Designing a nanobody against a Geothrix HPF/RaiA protein

The target is a ribosome-associated protein of the HPF/RaiA family from Geothrix, possibly a single domain of it. The site is one face of a helix, the loop after it and the neighbouring N-terminal strand. Every structure and binding effect described here is predicted by computer, not measured.

Target: MRIEVRSSGFTTSEALRAHLERRLGSAIARRADGILRLVVRMRDENGPRGGLDKRCRIEFELRGGPRQVVEAVAGDFYAAVDAASRRLGRAVDRALDRPLG

Starting nanobody: QVQLQESGGGLVQAGGSLRLSCVASGRTSPEEAAVWFRQAPGKERKFVAAIGDGNPEYAESVKGRFTISRDNAKNTVHLQMNSLKPEDTAVYYCHSLNFRRFDSYWGKGTQVTVSS

Modelled complex:
Amino acid sequence: MRIEVRSSGFTTSEALRAHLERRLGSAIARRADGILRLVVRMRDENGPRGGLDKRCRIEFELRGGPRQVVEAVAGDFYAAVDAASRRLGRAVDRALDRPLG
Amino acid sequence: QVQLQESGGGLVQAGGSLRLSCVASGRTSPEEAAVWFRQAPGKERKFVAAIGDGNPEYAESVKGRFTISRDNAKNTVHLQMNSLKPEDTAVYYCHSLNFRRFDSYWGKGTQVTVSS
């Protein structure tokens, strides 16, 4: 599995990166064998204006499948990472459990 | 390059116990998820147990019998397997995700054989 992590509009802390690693790892642990690539993009969209402006977007590529995307927006990056990681786990489970047509 | 090496496999009678170890060379981060998979002859690789940032997760078939743990001082993950059954016979693989190196790693596997 190839893994990429990118950030825009802020500098990622070691604490946030460690949190991301834990949440992604836990979300996909059962299905790690079926995933070829993960690309995580974190973006601060509004900056000083505030609101729900922290985006975590995860693109993933499954063995023999198309590229797919999940994302979440929240008031802080830890919450955005948590939500996006949960959505990733559900999306991977659905995609790998479906019969190929 | 990170390398994973499994050990602790072998032949054991049903009802017995084994402790598997997975040692990572070149990895120092305790935050990475570590996973055990197993592959029985002629079957696809199946999830066994995972340890990450929350409570450990287990396949339903091993709950209450297997315990995953981590020794961060030694970069080692363990799988304690108790009350072993013939259906636990498989090659057991260690897997780790390394987001700092943007890759994931598999060990070479260790054979566990449970005789009746």

Numbering is sequential along each chain, with no antibody scheme. All mutations are in the nanobody, and each step is built on and compared with the reference, the best design so far.

1. What does E31L+L97Y+F102K do? Glu31 in CDR1 touches target Arg22. In CDR3, Leu97 rests on target Met1, Ile3 and Ile28, while Phe102 covers target Ile3 to Val5 and pairs backbones with Ile3. Result: The variant underperforms in silico. No reliable complex emerges, so the cause is unclear.

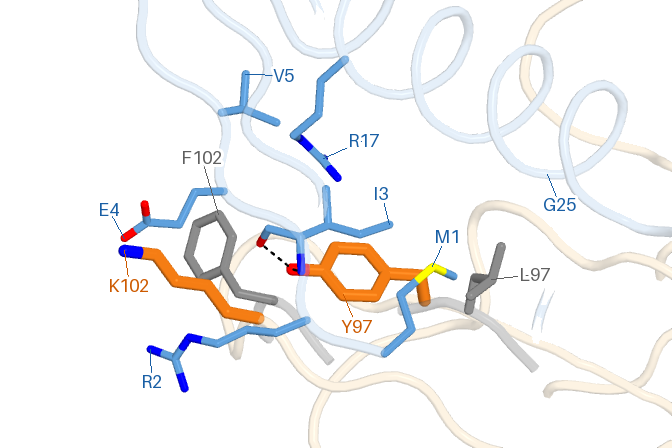
L97Y+F102K near target Met1 to Val5, with old side chains gray, new ones orange and target residues blue. The close-ups each come from a single predicted structure, whose polar contacts are dashed; only those that persist from model to model count as bonds in the text.

2. How does D53A+L97V fare? Asp53 in CDR2 touches target Arg22, salt-bridges Arg23 and hydrogen-bonds to Ser26; Leu97 lies on the target's Met1 patch. Result: This pair underperforms in silico. Its placement is uncertain, and neither shortened side chain can be singled out.

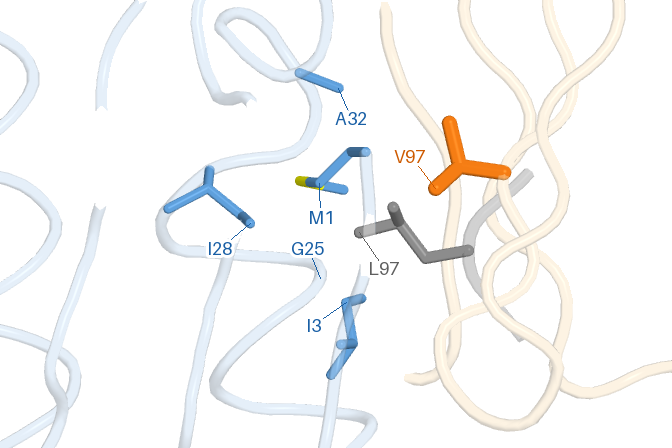
L97V near target Met1, Ile3 and Ile28.

3. What about G52V+F102R? Gly52 in CDR2 only grazes target Ser26, and Phe102 lies along the target strand. Result: It outperforms the start by a wide margin in silico and becomes the reference. Val52 meets target Arg22 and Gly25, plausibly filling space against the helix. Arg102 keeps the backbone bond to target Ile3 without the ring's packing. The credit cannot be divided.

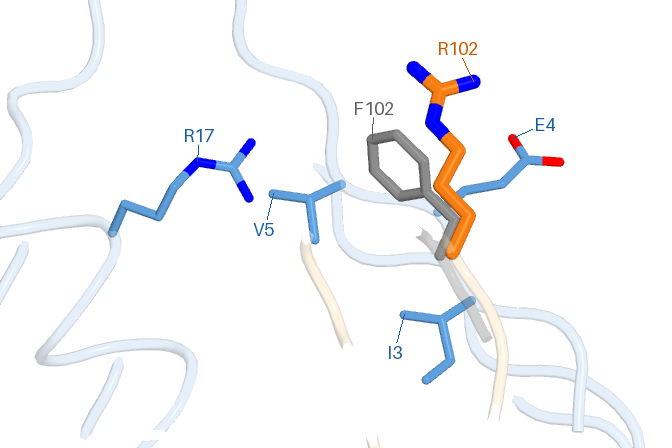
F102R beside target Ile3, Glu4 and Val5.

4. What follows from F99I+R102G? Phe99 in CDR3 contacts target Ile3, Glu21, Leu24 and Leu38; Arg102 holds the strand through its backbone. Result: The variant outperforms the reference in silico and replaces it. Ile99 gives up target Leu38 but adds a backbone hydrogen bond to Glu21. Gly102 still pairs with target Ile3, suggesting that this contact needs no side chain.

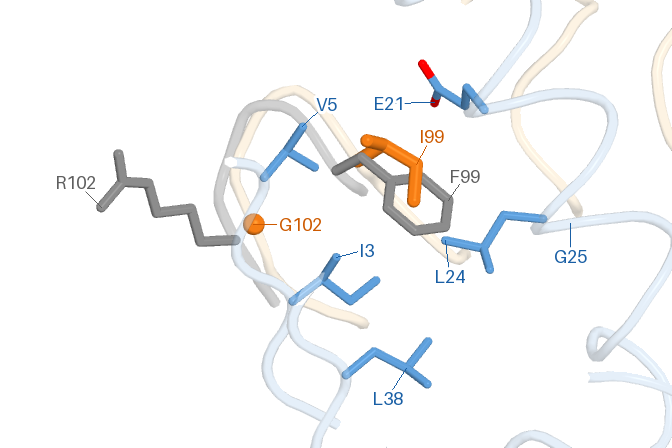
F99I+R102G with target Ile3, Val5, Glu21 and Leu24.

5. How does E57Q+L97V+N98S compare? Glu57 in CDR2 salt-bridges target Arg30, Leu97 touches target Met1, Ile3 and Ile28, and Asn98 brushes target Glu21. Result: The trio strongly outperforms in silico and is carried forward. Gln57 hydrogen-bonds to target Arg30 and the Ser26 backbone, and the backbone of nanobody Tyr58 also bonds to Arg30. Val97 keeps only target Met1, while Ser98 stays marginal. The new polar network may explain the gain, though no mutation is isolated.

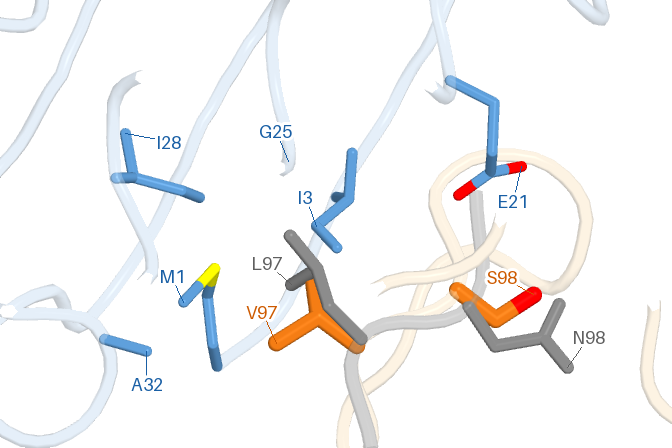
L97V+N98S near target Met1, Ile3, Glu21 and Ile28.

6. What does E31Y+S104G change? Glu31 now lies against target Ala18, Glu21 and Arg22; Ser104 in CDR3 pairs backbones with target Met1. Result: In silico, the variant underperforms. Tyr31 retains only target Ala18, and Gly104 loses the pairing, perhaps because glycine loosens the strand. Either loss could matter.

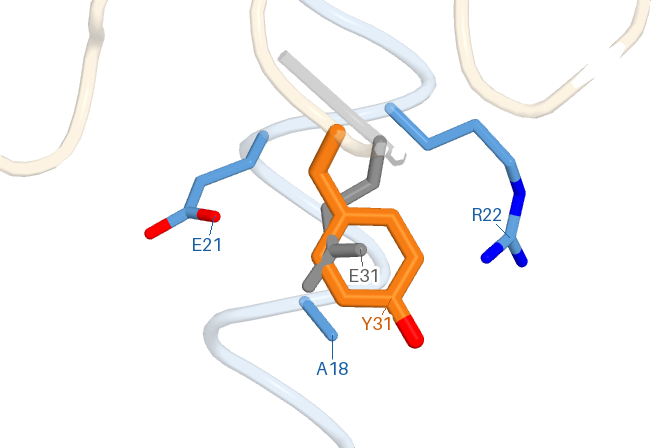
E31Y facing target Ala18, Glu21 and Arg22.

7. What comes of D53P+R100I+G102S? Asp53 now salt-bridges target Arg22, Arg100 in CDR3 salt-bridges target Glu14, and Gly102 pairs with target Ile3. Result: These mutations underperform in silico. Pro53 and Ile100 still touch the helix but cannot form salt bridges. Ser102 bonds to the target Ile3 backbone, yet the backbone pairing there and at Met1 disappears, which may contribute.

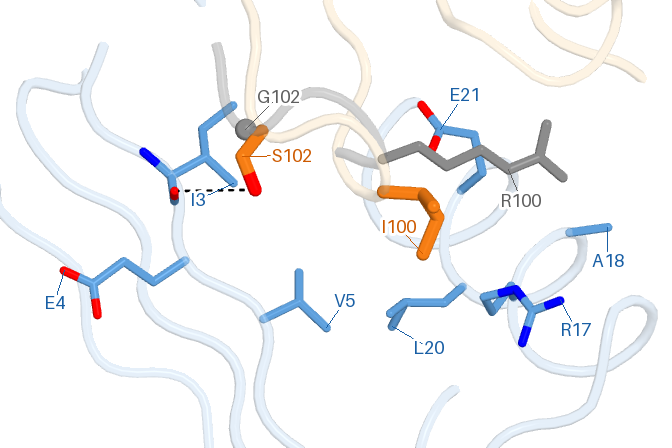
R100I+G102S with target Ile3, Arg17, Leu20 and Glu21.

8. How does A33G+V52I do? Ala33 in CDR1 sits on target Gly25, and Val52 on target Arg22. Result: It underperforms badly in silico. Gly33 makes no lasting contact, while Ile52 extends to target Gly25 and Ser26. Glycine leaves a helix surface open to close packing, so losing the alanine methyl, or crowding it with isoleucine, may be costly.

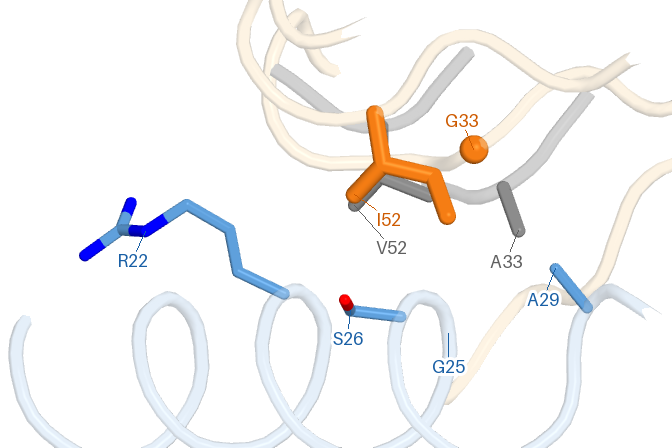
A33G+V52I against target Arg22, Gly25, Ser26 and Ala29.

9. What about V35A+D53R+I99P? Val35 in CDR1 touches target Ala29, Asp53 pairs with target Arg22, and Ile99 nestles among target Ile3, Leu20, Glu21 and Leu24. Result: The variant underperforms severely in silico. With no trustworthy pose, causes are guesses: alanine reduces packing, arginine faces a like charge, and proline restricts the loop backbone.

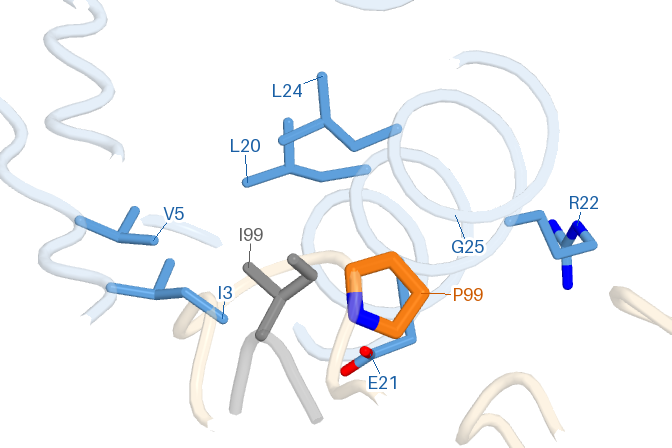
I99P laid onto the reference pose, near target Ile3, Leu20, Glu21 and Leu24.

10. What does I99F+D103E+S104R bring? Ile99 sits between the target's helix and strand, Asp103 skims target Met1 and Ile3, and Ser104 pairs with Met1. Result: This combination underperforms in silico. Phe99 touches more of the target, and Glu103 remains peripheral. Arg104 bonds to the backbones of target Asp33 and Ile35, but loses the Met1 pairing and approaches target Arg63. Those costs may outweigh the added contacts.

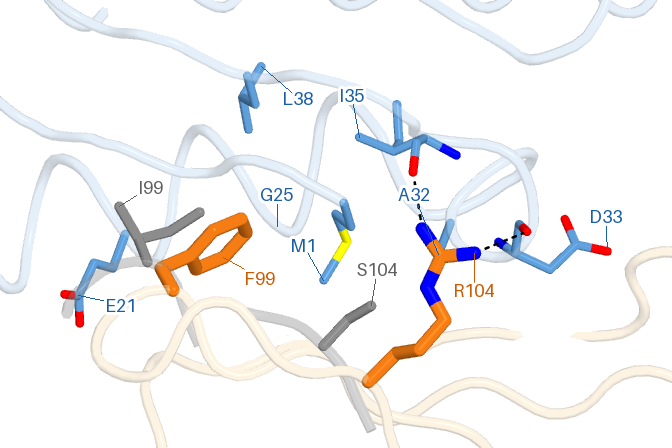
I99F+S104R with target Met1, Glu21, Asp33, Ile35 and Leu38.

11. How does Y58R+D103Y fare? Tyr58 bonds through its backbone to target Arg30; Asp103 hardly meets the target. Result: The variant is level with the reference in silico and is not kept. Arg58 loses the bond and Tyr103 stays at the margin, so neither position seems decisive.

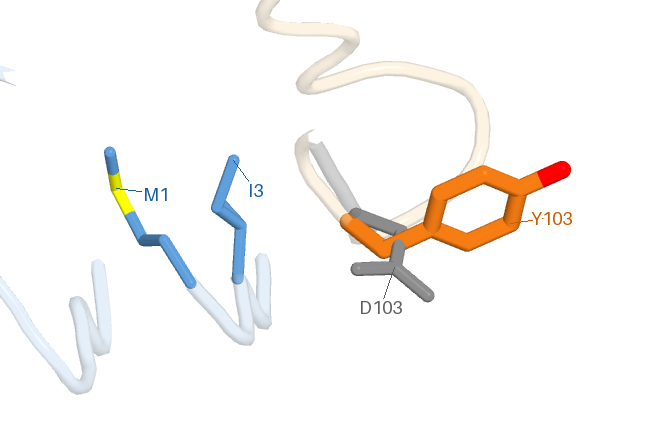
D103Y beside target Met1 and Ile3.

12. What happens with I99R+D103Y? Ile99 occupies the largely hydrophobic groove by target Leu24, and Asp103 is at the interface edge. Result: It heavily underperforms in silico. No dependable pose forms. Since D103Y is tolerated in step 11, Arg99 is the likely cause, as burying a charge there would be unfavorable.

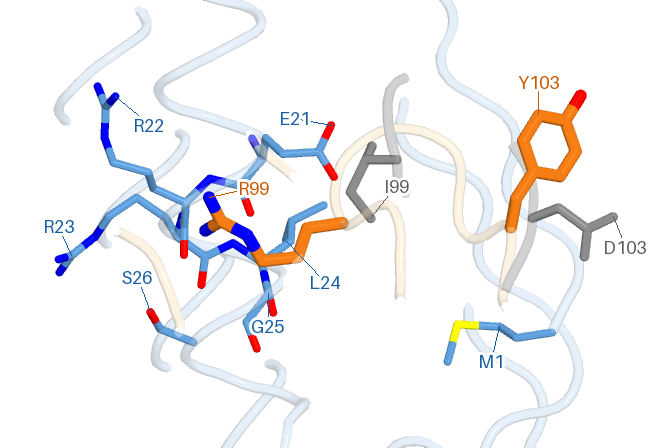
I99R+D103Y laid onto the reference pose, near target Met1, Glu21 and Leu24.

13. What does E32V+Y58L+G102K do? Glu32 in CDR1 sits against the like-charged target Glu21; Tyr58 and Gly102 make backbone bonds to target Arg30 and Ile3, respectively. Result: The design underperforms by a large margin in silico. Val32 and Leu58 keep their partners, but Lys102 touches target Ile3 without pairing, and nanobody Glu31 leaves the helix. Both losses are plausible causes.

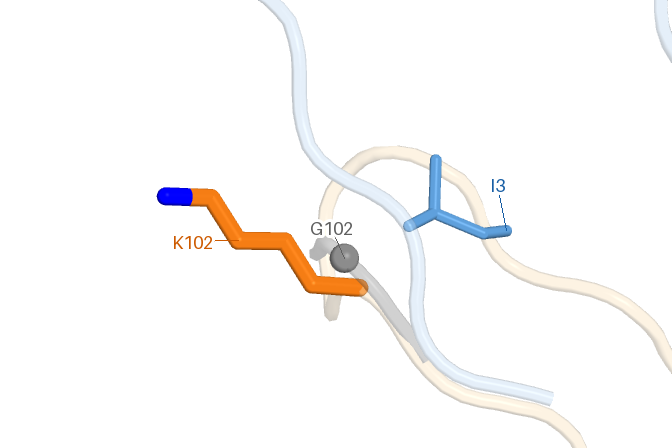
G102K next to target Ile3.

14. How does E31N+D53A compare? Glu31 spans target Ala18, Glu21 and Arg22, and Asp53 salt-bridges Arg22. Result: Performance in silico is about unchanged, and the reference stays. Asn31 hydrogen-bonds to target Glu21, while Ala53 still touches Arg22. The salt bridge seems dispensable, unless the new bond offsets its loss.

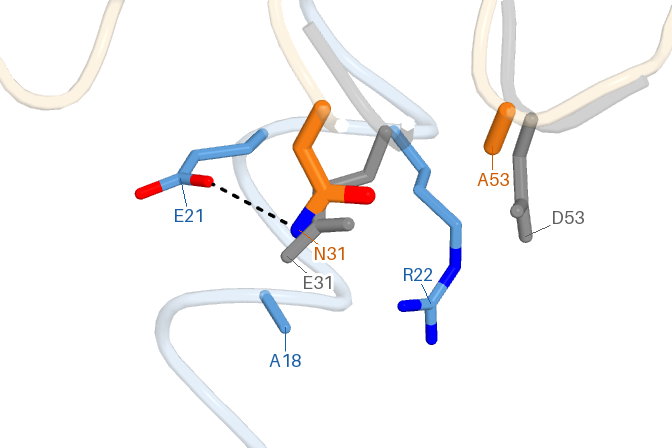
E31N+D53A with target Ala18, Glu21 and Arg22.

15. What about E32D+D53A+D103G? Glu32 adjoins target Glu21, Asp53 pairs with target Arg22, and Asp103 grazes the strand. Result: The variant roughly ties the reference in silico and is set aside. Asp32 withdraws, Gly103 stays marginal, and Ala53 again lacks the salt bridge. Nanobody Ile99 and Arg100 lose their backbone bonds to target Glu21, possibly balanced by reduced charge repulsion.

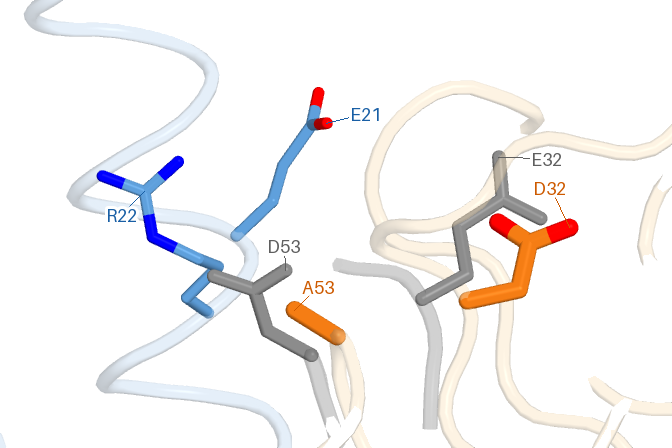
E32D+D53A near target Glu21 and Arg22.

16. What follows from E31Q+E32D? Both glutamates touch target Glu21, and Glu31 also reaches Ala18 and Arg22. Result: In silico there is little difference, so the reference remains. Gln31 keeps target Ala18 and Glu21, Asp32 pulls away, and the CDR3 backbone bonds to Glu21 vanish again. This edge appears to accept modest polar changes.

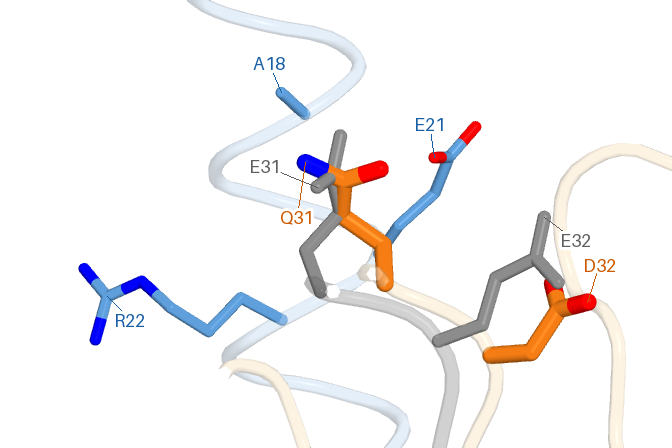
E31Q+E32D facing target Ala18, Glu21 and Arg22.

17. How does Q57K+Y58F+R100S do? Gln57 bonds to target Ser26 and Arg30, Tyr58 to Arg30, and Arg100 salt-bridges target Glu14. Result: It underperforms in silico. Lys57 holds target Ser26 but brings positive charge near Arg30, which Phe58 scarcely touches. Ser100 bonds to target Glu21 instead of Glu14, and strand pairing is lost at Met1 and Ile3. Several of these changes probably contribute.

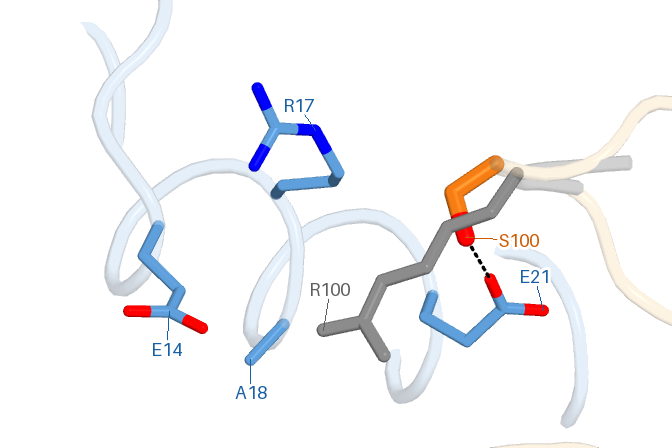
R100S near target Glu14, Arg17, Ala18 and Glu21.

The best design is the one from step 5, carrying G52V+E57Q+L97V+N98S+F99I+F102G. It far outperforms the start in silico, with a confidently predicted interface.

Final nanobody: QVQLQESGGGLVQAGGSLRLSCVASGRTSPEEAAVWFRQAPGKERKFVAAIVDGNPQYAESVKGRFTISRDNAKNTVHLQMNSLKPEDTAVYYCHSVSIRRGDSYWGKGTQVTVSS

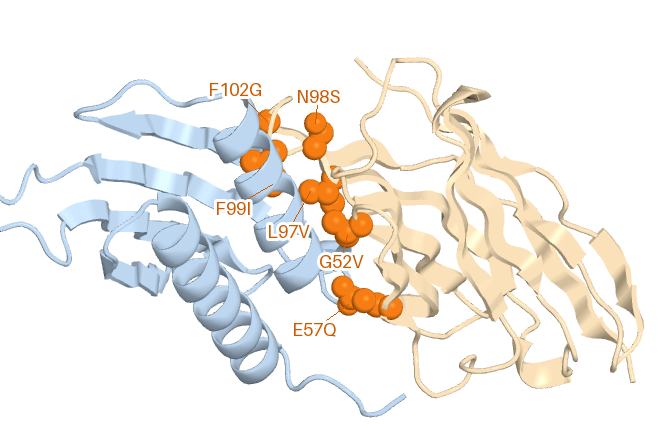
The final complex, with the target pale blue, the nanobody pale orange and side chains that differ from the start as orange spheres.

What does this target want? The predictions favor a CDR3 that pairs backbones with target Met1 and Ile3, here through Ser104 and Gly102, and places a hydrophobic side chain such as Ile99 between strand and helix. They favor compact nonpolar residues on the helix: Ala33 at target Gly25, Val35 at Ala29 and Val52 at Arg22. Neutral, polar Gln57 suits target Ser26 and Arg30, and Arg100 complements target Glu14. Framework Phe37, Phe47 and Trp106 cover the target from Ala29 to Asp33.

Nanobody positions 31, 32, 53, 58 and 103 tolerate some substitutions. The predictions argue against charge or proline at 99, positive residues facing target Arg22 or Arg30, and changes that break the strand pairing. Because every step combines mutations, these preferences remain inferences.